# Reading a nanobody's interface with a peptidylprolyl isomerase

The starting design is a nanobody (VHH) that sits with all three CDR loops against its target, a peptidylprolyl isomerase.

Target sequence: MKILAPLLAAAVSFSHLASATGLEIDYLTPAIECSRKTKKGDNIEVHYRGTLQETGKEFDSSYSRGNPLPFQLGAGRVIKGWDEGLVDMCIGEKRRLTIPPDMGYGERAVGPIPGNSVLVFETELMGIKGVKKDEL

Starting design: EVQLVESGGGLVQPGGSLTLSCAASGFSVSTYSMAWYRQAPGKKRELVAGIYFGDPTNYDDSVKGRFTISRDNAKNSVYLQMNSLRAEDTAVYYCARLDFLKVGDDPFVWGQGTLVTVSS

Residues are numbered sequentially along each chain, without an antibody numbering scheme. CDR1 lies against the target's S64 and R65, while CDR2 touches its E58, F59 and P112. CDR3 reaches into a hydrophobic pocket lined by the target's Y48, L69, I79, W82 and F121.

All structures and binding changes here come from computation, not laboratory measurement. Each candidate makes one substitution in the working design, the best binder so far, and is compared with it.

## CDR1, CDR2 and the base of CDR3

The binder's T31 rests against the target's S64 and R65, with a backbone hydrogen bond to R65. What does T31E do?

Prediction: Predicted binding is weaker, so T31 stays. The candidate cannot be placed reliably on the target, leaving no contacts to explain the result. A nearby arginine is apparently not enough to make glutamate welcome.

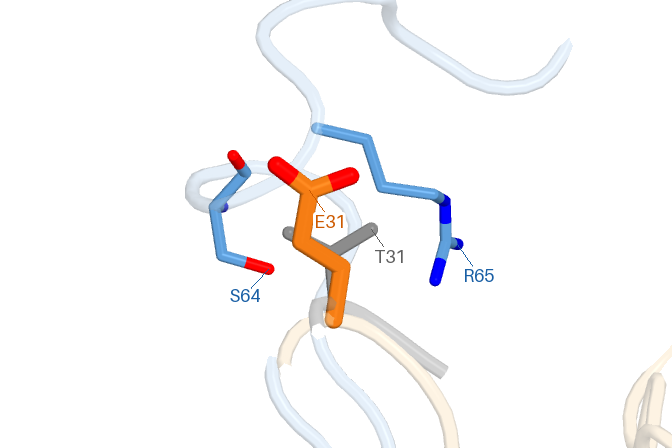
T31E beside the target's S64 and R65, with the old side chain in gray, the new one in orange and target residues in blue. In every panel, a dashed line is a polar contact in that particular model; some don't hold up in repeat predictions, and the text doesn't count them.

In CDR3, the binder's D99 only grazes the target's Y105. How does D99W fare?

Prediction: The substitution is predicted to be harmful and is dropped. No dependable bound structure emerges. Aspartate may support the loop's shape, or tryptophan may be too bulky here.

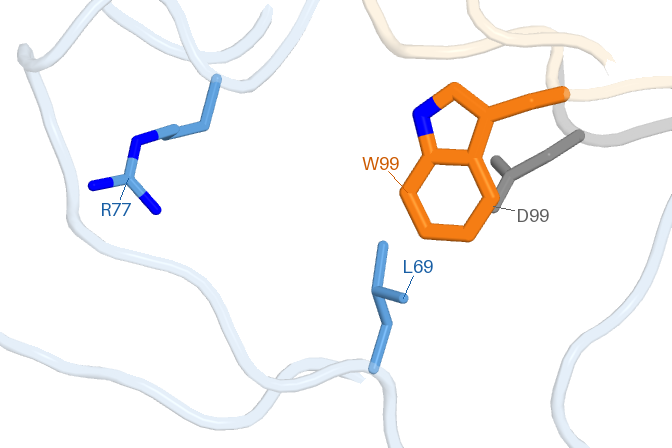
D99W with the target's L69 and R77.

The binder's Y32 lies against the target's R65 and hydrogen-bonds to it. What follows from Y32V?

Prediction: This candidate has weaker predicted binding, and Y32 remains. Its placement is uncertain, so any reason is tentative: short, branched, nonpolar valine may suit neither CDR1's shape nor the neighboring arginine.

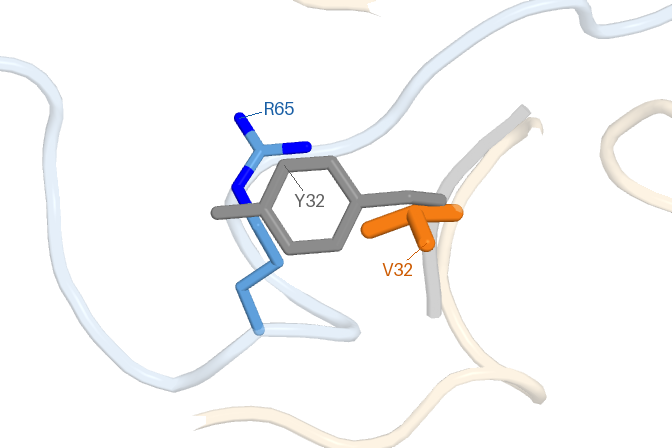
Y32V with the target's R65.

In CDR2, the binder's F53 covers the target's E58, F59 and S64. What happens with F53A?

Prediction: Alanine is predicted to be harmful, so phenylalanine is kept. The model finds no convincing arrangement for the complex. The ring plausibly supplies a broad contact surface that a methyl group cannot replace.

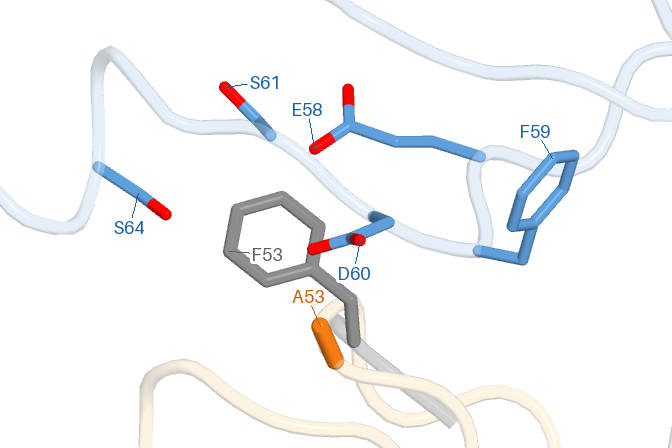
F53A with the target's E58, F59, D60, S61 and S64.

Y32Q replaces the binder's tyrosine that touches and hydrogen-bonds to the target's R65. How does glutamine compare?

Prediction: It is predicted to be harmless, with no clear gain, and the starting design remains the working design. Q32 only brushes R65. The binder's F100 trades contact with the target's F59 and D60 for G111, and the binder's F108 leaves the target's V110. The tyrosine's hydrogen bond therefore seems dispensable, and a flexible polar side chain may fit where valine does not.

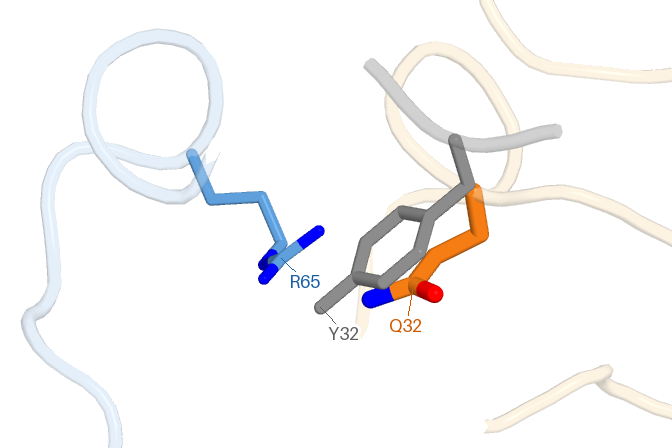
Y32Q with the target's R65.

## CDR3 at the hydrophobic pocket

The binder's K102 lightly touches the target's L69, R77, V78 and Y105. What is the effect of K102W?

Prediction: Predicted binding is about the same, and lysine stays. W102 settles against the target's F71, R77 and V78, but the added contact brings no evident benefit.

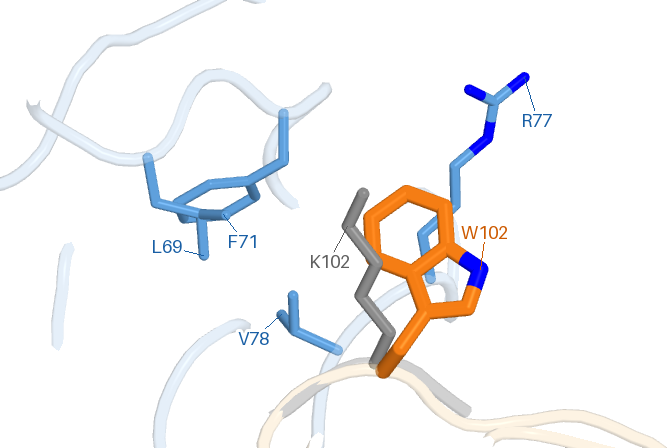
K102W with the target's L69, F71, R77 and V78.

The binder's L101 sits among the target's Y48, L69, I79, W82 and F121, and its backbone hydrogen-bonds to Y105 and the I79 backbone. What does L101V change?

Prediction: Predicted binding is much stronger, and this candidate becomes the working design. V101 keeps both hydrogen bonds and most neighbors, packing against the target's V78 instead of I79. So small a contact change does not explain so large a gain. Valine branches at the beta carbon, next to the backbone, which may steady the loop or fit the pocket better.

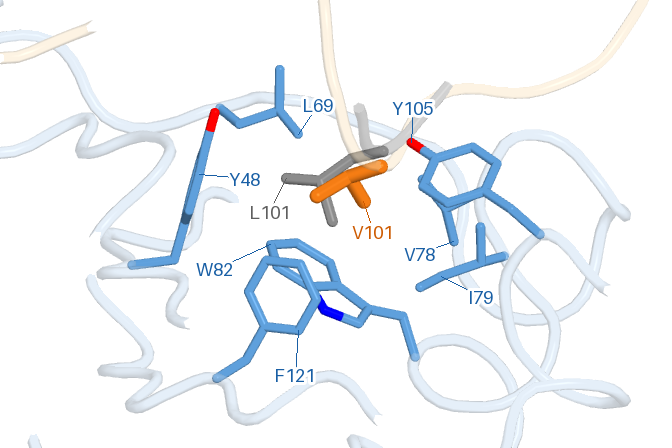
L101V among the target's Y48, L69, V78, I79, W82, Y105 and F121.

With V101 in place, the binder's K102 leans on the target's L69. How does K102D turn out?

Prediction: Aspartate is predicted to be harmful and is not carried forward. D102 merely skims the target's R77 and V78, and the binder's V101 loses its backbone hydrogen bond to the target's Y105. The binder's Y52 and N58 gain contacts with the target's P112, without making up the difference. A short, charged side chain probably lacks the nonpolar surface that both lysine and tryptophan offer.

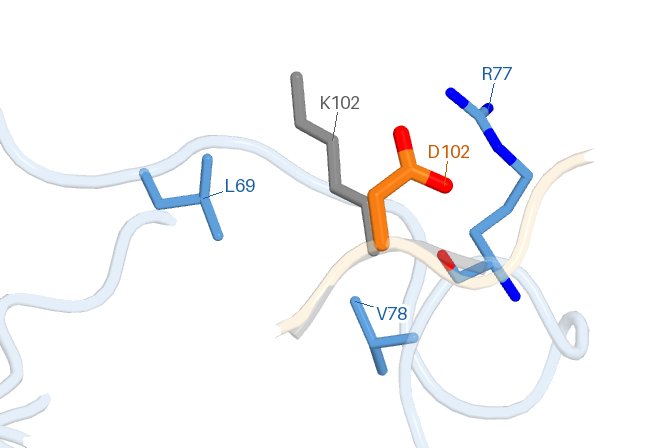
K102D with the target's L69, R77 and V78.

The binder's V101 nestles against the target's Y48, L69, V78, W82 and F121. What comes of V101N?

Prediction: With asparagine, predicted binding is weaker, so valine stays. N101 hydrogen-bonds to Y48 and still touches L69 and W82, but loses V78 and F121. The new bond likely fails to repay the cost of burying a polar amide in a greasy pocket.

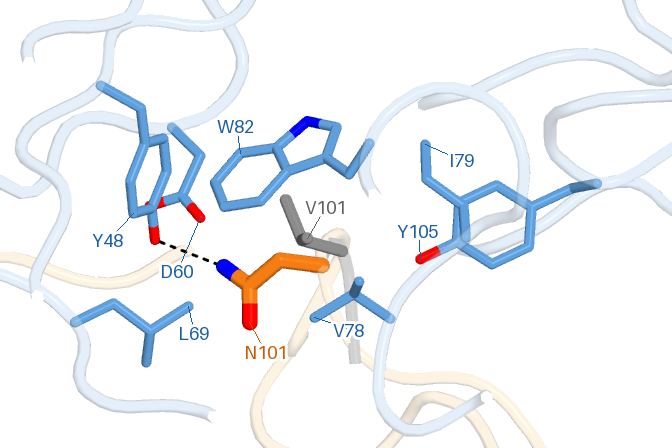
V101N among the target's Y48, D60, L69, V78, I79, W82 and Y105.

V101I lengthens the same binder side chain, between the target's Y48, L69, V78, W82 and F121, by a carbon. What is the result?

Prediction: Isoleucine is predicted to be helpful and joins the working design. I101 keeps those neighbors and the backbone bond to the target's I79, while the bond to the target's Y105 passes to the binder's F100 backbone. Isoleucine may fill more space while preserving valine's beta branch. Since leucine is the same size, shape appears to matter.

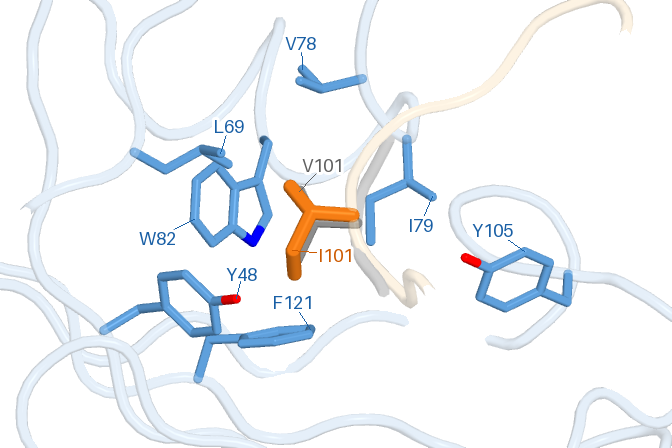
V101I among the target's Y48, L69, V78, I79, W82, Y105 and F121.

The binder's V103 lies along the target's R77, V78 and I79, bonded backbone to backbone with R77. How does V103T compare?

Prediction: Predicted binding is weaker, and V103 is retained. T103 keeps the backbone bond and adds a hydrogen bond to the target's G76 backbone, but no longer packs against R77. The binder's T31 also loses the target's S64. The two side chains are similar in shape, which suggests that this patch prefers a methyl group to a hydroxyl.

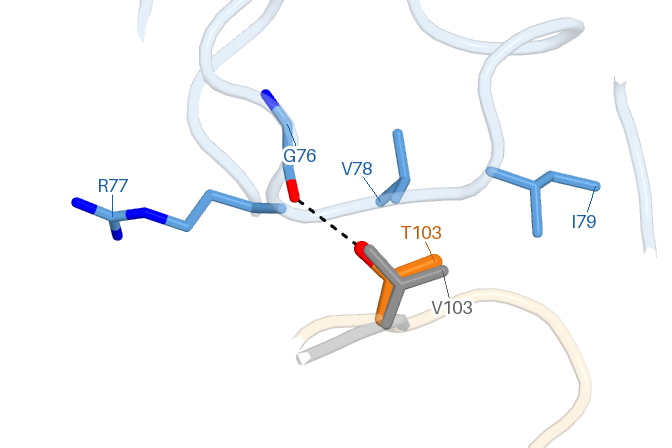
V103T with the target's G76, R77, V78 and I79.

## The surfaces around the pocket

In CDR3, the binder's P107 has no consistent contact with the target. What does P107L do?

Prediction: The substitution is predicted to be very helpful and enters the working design. L107 packs against the target's Y105 and V110, and the nanobody shifts position. The binder's F100 now rests on Y105, and its backbone hydrogen bond moves from that residue to the target's Y48. The binder's I101 trades the target's V78 for I79, while the binder's Y32 loses its hydrogen bond to the target's R65. Leucine probably helps by covering a nonpolar patch, though removing proline may also let the loop settle differently.

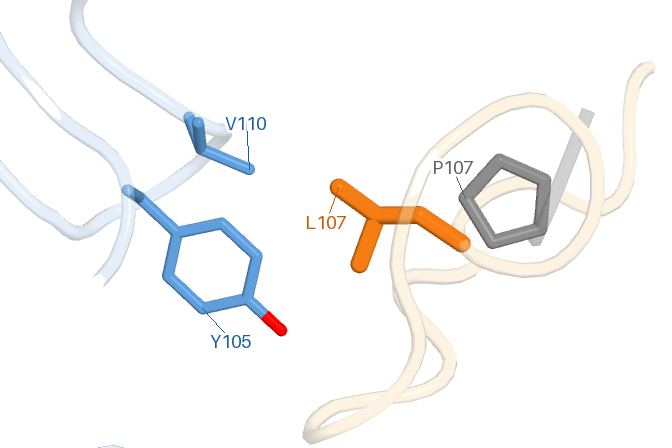
P107L with the target's Y105 and V110.

The binder's P56, in CDR2, also lacks a lasting target contact. What happens with P56V?

Prediction: Valine is predicted to be harmful, so this proline stays. V56 reaches the target's K57 and the binder's I101 regains the target's V78, but the binder's F100 loses the target's V110. These contacts offer no clear explanation. Proline may help hold CDR2 in shape.

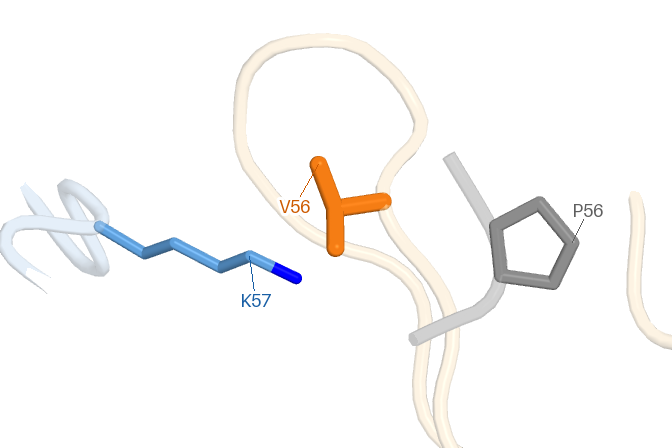
P56V with the target's K57, the old binder laid onto the new pose.

The binder's L107 covers the target's Y105 and V110. What is the effect of L107E?

Prediction: Glutamate gives weaker predicted binding, and leucine is kept. E107 forms a salt bridge with the target's R108 but gives up leucine's contacts. The binder's F100 also loses its packing against Y105 and its backbone bond to the target's Y48. The charge pair seems to be worth less than the nonpolar contact it replaces.

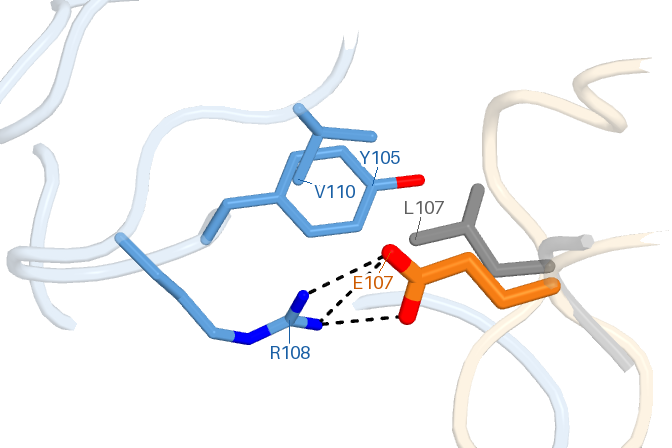
L107E with the target's Y105, R108 and V110.

The binder's F100 is surrounded by the target's F59, D60, Y105, V110, P112 and I113, with a backbone hydrogen bond to Y48. How does F100K fare?

Prediction: Predicted binding is much weaker, and F100 stays. K100 forms a salt bridge with D60 and still touches F59, but the packing against Y105, V110, P112 and I113 disappears, and the backbone bond moves to Y105. A slender, charged chain probably cannot stand in for a ring in this largely nonpolar site.

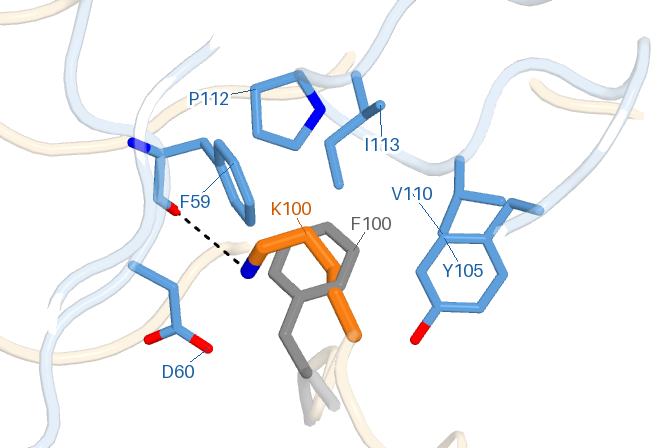
F100K among the target's F59, D60, Y105, V110, P112 and I113.

## The whole interface

The best design overall differs from the start by L101I and P107L. Its predicted binding is much stronger, and its interface is modelled with confidence.

Final design: EVQLVESGGGLVQPGGSLTLSCAASGFSVSTYSMAWYRQAPGKKRELVAGIYFGDPTNYDDSVKGRFTISRDNAKNSVYLQMNSLRAEDTAVYYCARLDFIKVGDDLFVWGQGTLVTVSS

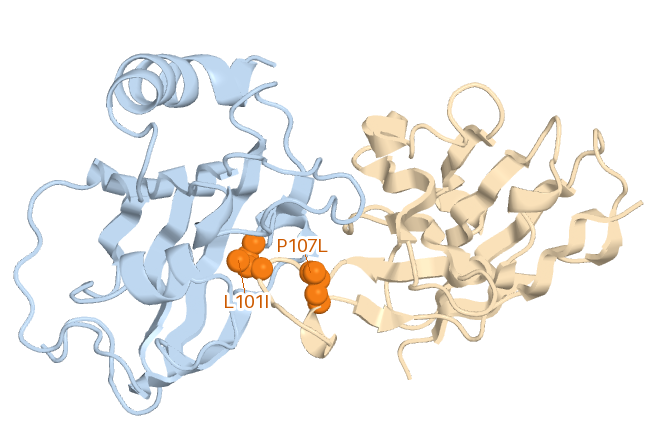
The final complex, with the target in pale blue, the binder in pale orange and the side chains that differ from the start as orange spheres.

The predictions favor a binder whose CDR3 carries the interface with well-fitted hydrophobic side chains. Position 100 does far better with an aromatic ring than with lysine. Position 101 prefers a nonpolar, beta-branched residue in the pocket, with isoleucine ahead of valine and both well ahead of leucine. Valine suits position 103, and leucine at 107 covers the target's Y105 and V110.

Around this core, the predictions favor keeping the binder's T31, F53, P56 and D99, although each is compared with only one alternative. Position 32 accepts tyrosine or glutamine but disfavors valine, and position 102 accepts lysine or tryptophan but disfavors aspartate.

The main thing to avoid is trading nonpolar packing for a polar contact. At binder positions 100, 101, 103 and 107, that exchange gains a hydrogen bond or salt bridge, yet predicted binding is weaker each time.